# Nanobody mutations at a surface of HisIE

The target is the histidine biosynthesis bifunctional protein HisIE from Candidatus Curtissbacteria, and the sequence used may represent a single domain. The site combines a helical stretch with neighbouring strands and loops.

Target sequence: MTERRILLSCADLNFTKFRQLSEDIIPANIFDSQTGHHLIQAFMNKDAVDLTLKTKEVYFWSRKEKSLWRKGETSGNKLIVNRIEVDCDRDSINIYVTATGPACHLGTISCFDVSSQG

Starting nanobody (VHH, 125 residues): QVQLQESGGGTVQPGGSLKLSCSAAPENILDFNLVGWFRQAPGQEREFVAGIIILIDSTYYADSVKGRFTISRDNAMNAVYLQMNSVKAEDTAVYYCAAKDPFFSLRNAESYKYWGQGTQVTVSS

Predicted starting complex, target first:
Amino acid sequence: MTERRILLSCADLNFTKFRQLSEDIIPANIFDSQTGHHLIQAFMNKDAVDLTLKTKEVYFWSRKEKSLWRKGETSGNKLIVNRIEVDCDRDSINIYVTATGPACHLGTISCFDVSSQG
Amino acid sequence: QVQLQESGGGTVQPGGSLKLSCSAAPENILDFNLVGWFRQAPGQEREFVAGIIILIDSTYYADSVKGRFTISRDNAMNAVYLQMNSVKAEDTAVYYCAAKDPFFSLRNAESYKYWGQGTQVTVSS
């Protein structure tokens, strides 16, 4: 019987994979809990993970803006955390969410959705 | 109408210590997402000194003050402090407490919504 490793604390993660780029971050992949569909990939630093765990709202770290951001802070389309799974190396996570609207800033449900009509 | 108020400013010798305090009314300063300290010397722009993400107690510092200043919170007194140690002449400035709820641009003074009137810190030999 195999189990999924559930993230309980940001202390359980190894943020050092990208330290040589001066970034203590991990990749995070966001999935719809009901459908299992992938919604978005982004990066999180320790503070983003800590905030996500405490608030159950997804936070990311923007390398470009050097800033935290809460998904849906402007649009209202929040990603509400149901659970977070940790990979075997503890340097990547999968976040299963309930989306309150389109997850992508381009208005699609997933950032990997492409309009067939352009 | 949220009002922030700083206290604890004054004159201190180089190498000395001073503790600044910030509170809010009618709200509790600890109900904001971000609280920061900024400072402004004559003829200069307001610059970031230190900040705290209240919910997770995570602290950030300008390089010029790292290792010398400590931002902290006091849940009993509903206050945020700036402990200033090993002060230098270049620390002379008016110190401002600021607060906001959006998480973006923690180090950018223009992103903060609420400000105190400031408290003067003078480092004199």
């Amino acid at each position: 019987m195999t189990e999924r490793r559930i993230l309980l604390s940001c202390a359980d993660l190894n943020f050092t994979k990208f330290r040589q780029l001066s970034e203590d971050i991990i990749p995070a992949n966001i999935f719809d809990s009901q459908t299992g569909h992938h919604l978005i990939q982004a990066f999180m630093n320790k503070d983003a993970v800590d905030l996500t765990l405490k608030t159950k709202e997804v936070y990311f770290w923007s390398r470009k803006e050097k800033s935290l951001w809460r998904k849906g802070e402007t649009s209202g389309n929040k990603l509400i955390v149901n659970r977070i799974e940790v990979d075997c190396d503890r340097d990547s996570i999968n976040i299963y969410v309930t989306a309150t609207g389109p997850a992508c800033h381009l208005g699609t449900i997933s950032c990997f959705d492409v309009s067939s009509q352009g | 109408q949220v009002q922030l108020q700083e206290s604890g400013g004054g004159t201190v010798q180089p190498g000395g210590s001073l503790k600044l305090s910030c509170s809010a009314a009618p709200e509790n300063i600890l109900d904001f997402n971000l609280v920061g300290w900024f400072r402004q010397a004559p003829g200069q722009e307001r610059e970031f000194v230190a900040g705290i993400i209240i919910l997770i107690d995570s602290t950030y510092y300008a390089d010029s003050v790292k290792g010398r200043f400590t931002i902290s919170r006091d849940n009993a007194m509903n206050a945020v402090y700036l402990q200033m140690n090993s002060v230098k002449a270049e620390d002379t400035a008016v110190y401002y407490c600021a607060a906001k709820d959006p998480f973006f641009s923690l180090r950018n003074a223009e992103s903060y919504k609420y400000w105190g009137q400031g408290t003067q810190v003078t480092v004199s030999s």

Numbering runs sequentially along each chain, with no antibody scheme applied. All structures and binding changes come from computation, and none has been checked by measurement.

Initially, the binder's CDR2 lies along the target helix: L55 and I56 pack around target L51 and K54, while S58 and Y60 hydrogen-bond to target D47. CDR3 meets the strands and loops. Each mutant is made from, and compared with, the best design so far, called the incumbent.

## F to P at position 103

This CDR3 mutation improves predicted binding. The phenylalanine packs against target L51, Y59 and L68, with a backbone hydrogen bond to E73. Proline retains only the L51 and Y59 contacts, but binder S105 gains a backbone pairing with target L68, and binder L106 packs against that leucine. Proline's restricted backbone may help position the loop. The mutant becomes the incumbent.

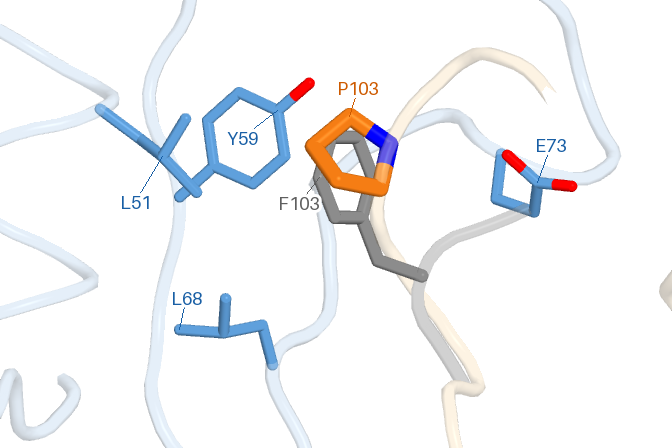
F to P at position 103 near target L51, Y59, L68 and E73, with the old side chain gray, the new one orange and target residues blue. Throughout, dashed lines are the polar contacts of just the one model drawn; the text counts only contacts that most of the models share.

## P to Y at position 102, S to R at position 105 and N to R at position 108

With these CDR3 mutations, the modelled interaction gets stronger. R105 keeps serine's backbone bonds to target S67 and L68, adds packing against W69, and forms salt bridges with E65 and E73. R108 also pairs with target E65, where asparagine had no stable contact. Y102 only grazes target R70, on which proline packed, and binder L106 leaves target L68. Charge complementarity is a plausible explanation, although this mutant cannot apportion the credit. All three mutations are carried forward.

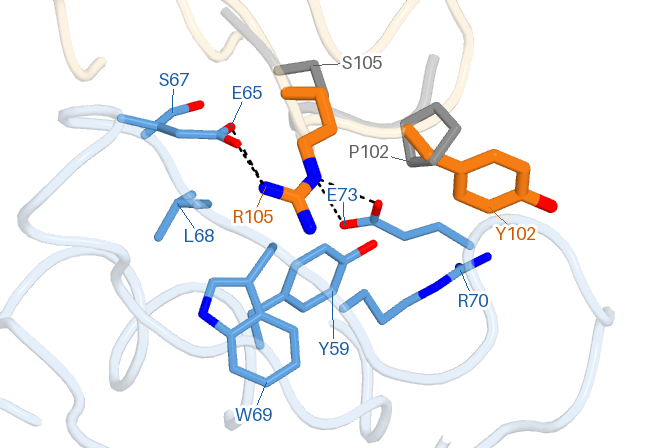
S to R at position 105 and P to Y at position 102, with target E65, W69, R70 and E73.

## L to F at position 106

The mutant is a better predicted binder and replaces the incumbent. Leucine contributes only a backbone hydrogen bond to target S67. Phenylalanine preserves it and packs against target W61, S67 and L68. The larger ring probably covers nonpolar surface that leucine leaves exposed, outweighing a lost salt bridge between binder D63 and target K66.

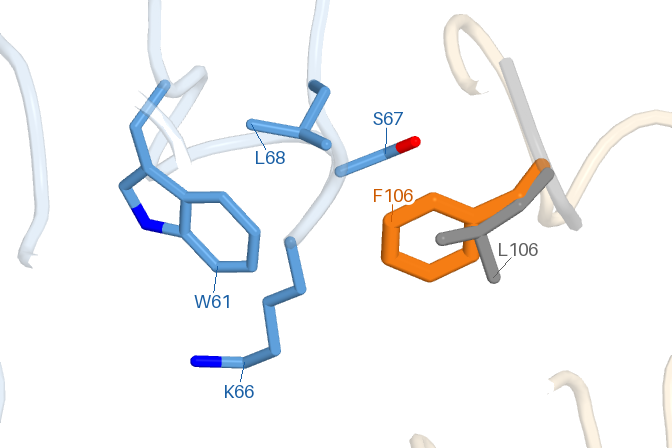
L to F at position 106 beside target W61, K66, S67 and L68.

## Y to E at position 102

Predicted binding is essentially unchanged. Tyrosine only skims target E57, Y59, R70 and K78. Glutamate forms a salt bridge with R70 but sits near the like-charged E57, so attraction and repulsion may cancel. Binder F104 gains contact with target Y59, while binder R105 loses its backbone bond to S67. The incumbent stays.

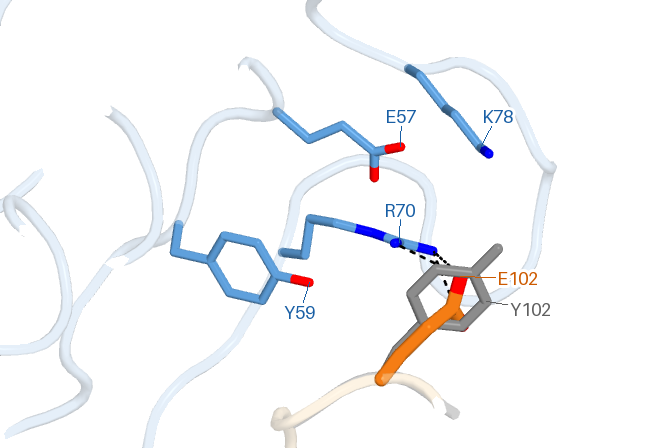
Y to E at position 102 among target E57, Y59, R70 and K78.

## Y to P at position 102

Restoring the original proline leaves the modelled interaction about as strong, and the incumbent is retained. Like tyrosine, proline makes only marginal contact with target Y59 and R70. Since tyrosine is dispensable here, the earlier triple mutant probably owes its gain to one or both arginines.

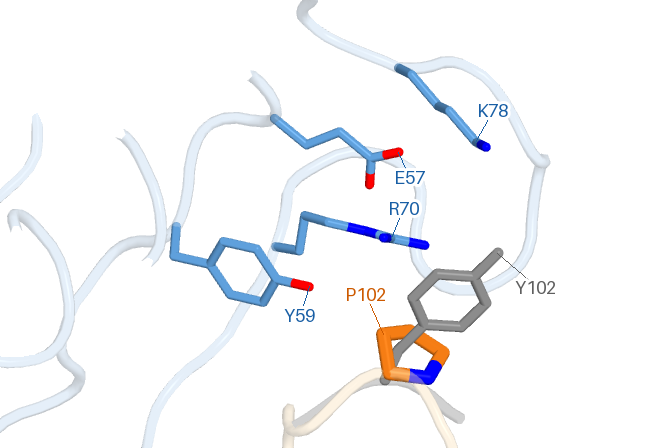
Y to P at position 102, shown with target E57, Y59, R70 and K78.

## F to R at position 104

The modelled interaction gets much weaker, so the mutation is dropped. In CDR3, F104 packs against target W69, R70 and E73. Arginine loses the R70 contact, gains a salt bridge with E65 and takes over the backbone pairing with L68 from binder R105. Binder P103 also leaves target L51. The loop appears to shift, and the new salt bridge does not compensate.

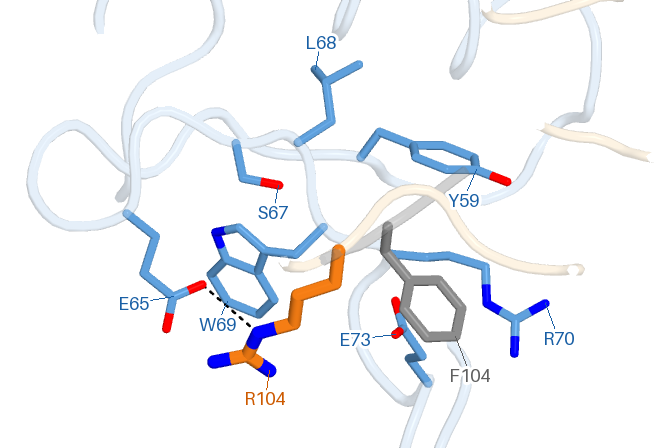
F to R at position 104 near target E65, L68, W69, R70 and E73.

## I to Q at position 53

This CDR2 mutant is a far poorer predicted binder and is discarded. Isoleucine packs against L51 on the target helix, whereas glutamine hardly reaches it. A polar amide is probably a poor substitute for a branched hydrocarbon beside this leucine.

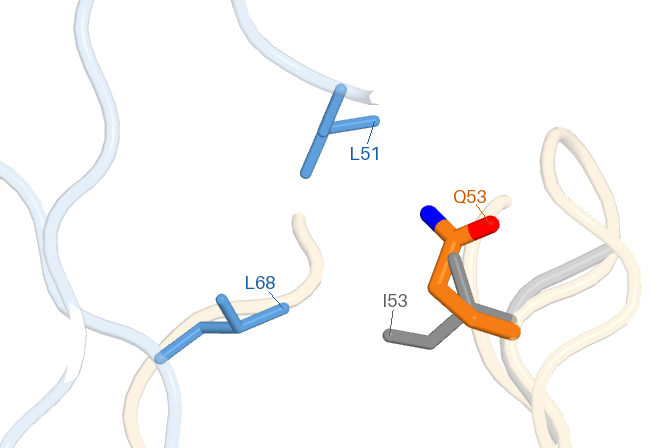
I to Q at position 53 with target L51 and L68.

## P to D at position 103, R to S at position 105 and F to P at position 106

Predicted binding is sharply reduced. D103 gives up packing on target L51 and Y59 and brings negative charge close to E73. S105 lacks arginine's salt bridges and backbone bonds, and P106, which has no backbone NH to donate, makes no lasting contact. Binder F104 moves from target W69 and R70 toward L51, Y59 and L68. Any of these disruptions could contribute, and none of the mutations is kept.

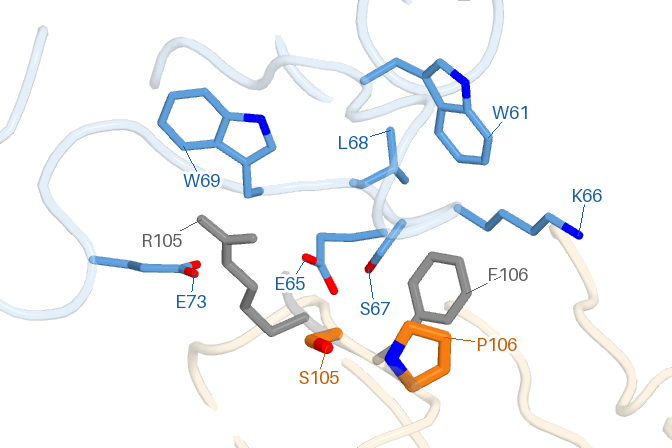
R to S at position 105 and F to P at position 106, with target W61, E65, S67, L68 and E73.

## F to N at position 106

Asparagine makes the modelled interaction much weaker. It hydrogen-bonds to the backbone of target L68 but forfeits the ring's packing on W61, S67 and L68. In CDR2, binder I53 loses target L51, and binder Y60 loses target D47 and W61. Together with the leucine comparison, this suggests a preference for nonpolar bulk. F106 remains.

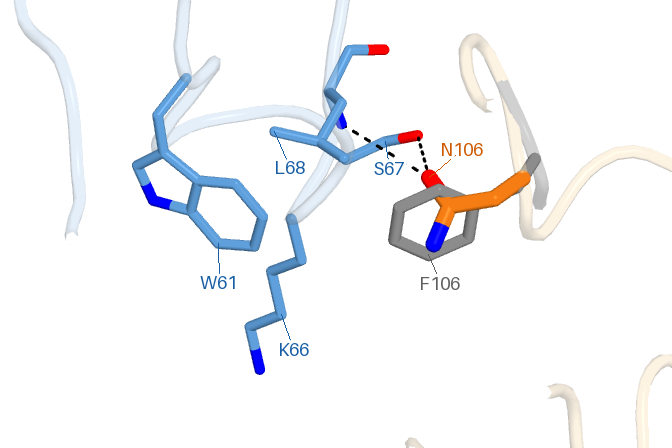
F to N at position 106 beside target W61, K66, S67 and L68.

## L to W at position 55, P to M at position 103 and F to E at position 104

The combination is a much poorer predicted binder and is set aside. W55 still packs on target K54, and M103 on L51 and Y59. E104 loses target R70 and places its carboxylate near E73, while binder R105 loses its salt bridge to E65. Repulsion is a reasonable suspect, but the mutations are not tested separately.

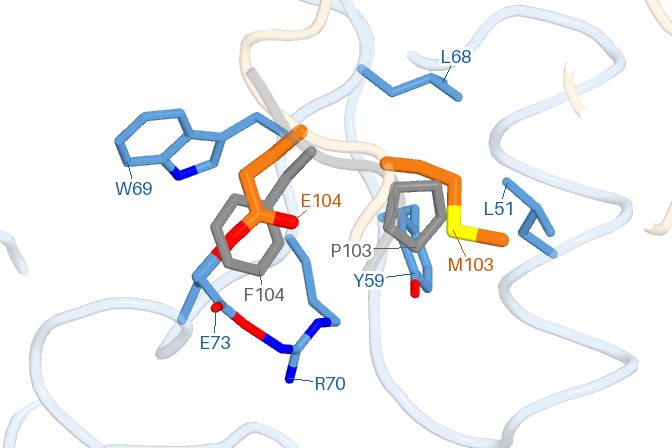
F to E at position 104 and P to M at position 103, with target L51, Y59, W69, R70 and E73.

## Y to N at position 102

Predicted binding is greatly reduced, and tyrosine stays. Asparagine makes no persistent target contact. Binder R105 and F106 lose their backbone bonds to target S67, and F106 comes away from L68. Tyrosine's faint contacts do not explain so large an effect, especially as glutamate and proline are tolerated, so an altered loop conformation may be responsible.

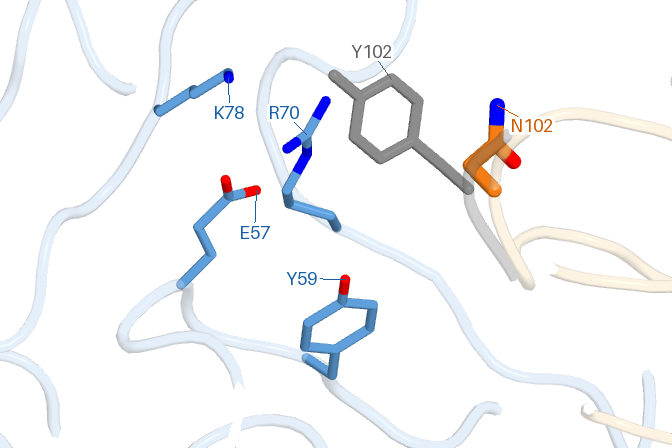
Y to N at position 102 near target E57, Y59, R70 and K78.

## L to I at position 55, F to W at position 104 and R to Q at position 105

Here the modelled interaction gets weaker, and the incumbent stands. I55 merely brushes target K54, against which leucine packs. W104 exchanges target W69 for Y59. Neutral Q105 preserves the backbone bonds but loses the salt bridges to target E65 and E73 and the packing on W69. The missing charge may matter, though its effect is not isolated.

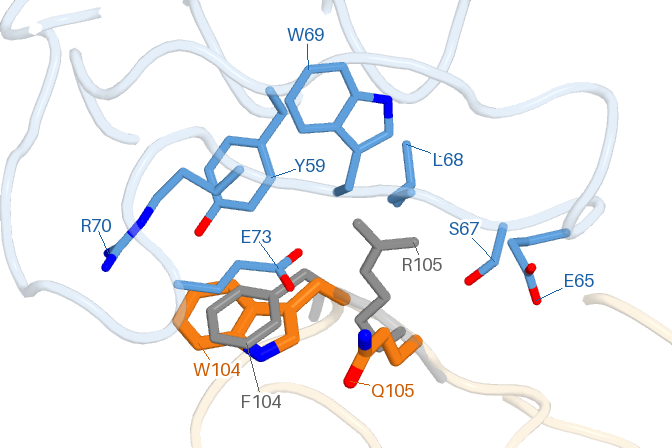
F to W at position 104 and R to Q at position 105, with target Y59, E65, W69 and E73.

## Y to Q at position 102, R to K at position 105 and R to H at position 107

This mutant is a far poorer predicted binder and is not retained. Q102 gains a hydrogen bond to target R70. K105, although positive, keeps only the backbone bond to target S67. H107 loses arginine's packing on target K66 and its bond to that residue's backbone, and binder F106 loses its hold on L68. Arginine's reach and broad guanidinium group may matter beyond charge, but no single mutation can be blamed.

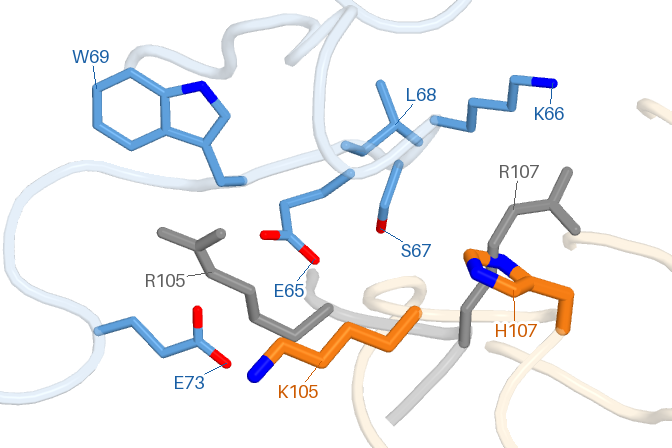
R to K at position 105 and R to H at position 107, with target E65, K66, S67 and E73.

## I to V at position 56, R to F at position 105 and R to Y at position 108

These mutations reduce predicted binding substantially and are dropped. The shorter V56 no longer reaches target D47. F105 maintains the backbone bonds and packing on target W69 but cannot form salt bridges. Y108 replaces the salt bridge to target E65 with a hydrogen bond and packing. The joint result is consistent with the acidic patch favoring positive partners.

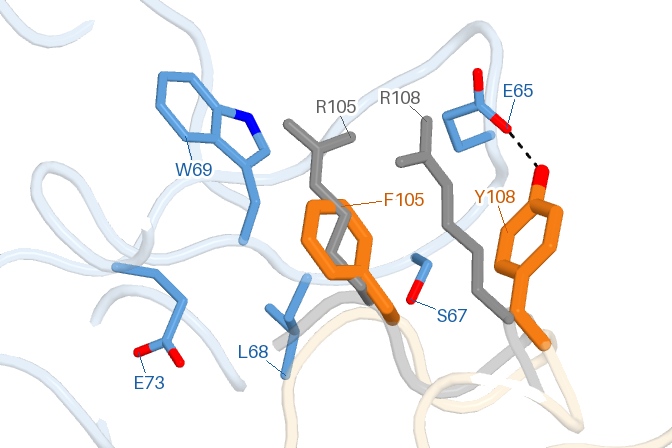
R to F at position 105 and R to Y at position 108, with target E65, W69 and E73.

## N to E at position 33

Predicted binding is reduced by this CDR1 mutation, which is not adopted. Asparagine lightly touches target L51, whereas glutamate hydrogen-bonds to Y59 and forms a salt bridge with R70. Meanwhile, binder P103 loses target L51, and binder F104 loses R70 and E73. The new polar contacts seem to come at the expense of CDR3 packing.

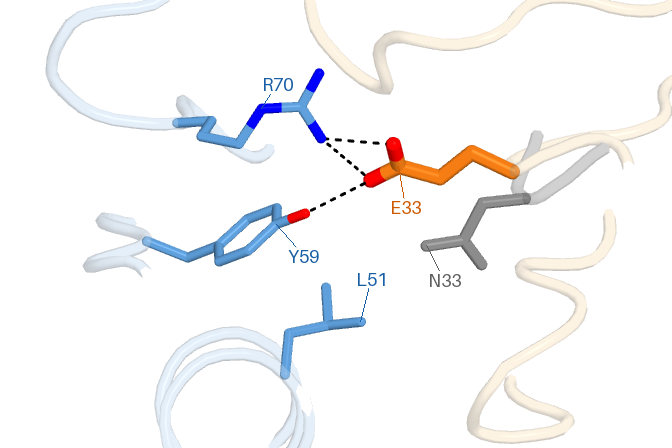
N to E at position 33 near target L51, Y59 and R70.

## The best design and what the predictions favor

The best design carries Y102, P103, R105, F106 and R108. It is a far better predicted binder than the starting nanobody, and its interface is modelled with confidence.

Final sequence: QVQLQESGGGTVQPGGSLKLSCSAAPENILDFNLVGWFRQAPGQEREFVAGIIILIDSTYYADSVKGRFTISRDNAMNAVYLQMNSVKAEDTAVYYCAAKDYPFRFRRAESYKYWGQGTQVTVSS

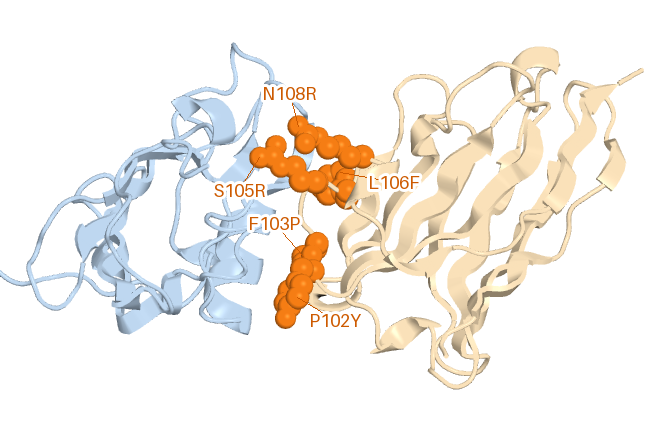
The final complex, with the target pale blue, the binder pale orange and side chains that differ from the start as orange spheres.

Along the target helix, the predictions favor nonpolar packing from binder I53, L55 and I56, with binder S58 and Y60 hydrogen-bonding to target D47. In CDR3, they favor proline at 103 against target L51 and Y59, phenylalanine at 104 against W69, R70 and E73, and phenylalanine at 106 against W61 and L68. Binder R105 and R108 complement the target's E65 and E73 patch, and binder R107 holds target K66, although these arginines are only ever changed alongside other residues. Backbone bonds to target S67 and L68 secure the loop. Binder position 102 accepts tyrosine, glutamate or proline, but not asparagine.

The predictions argue against polar replacements at binder positions 53, 104 and 106 and, more tentatively, against acidic side chains near target E73. They also disfavor adding a salt bridge where it displaces established packing.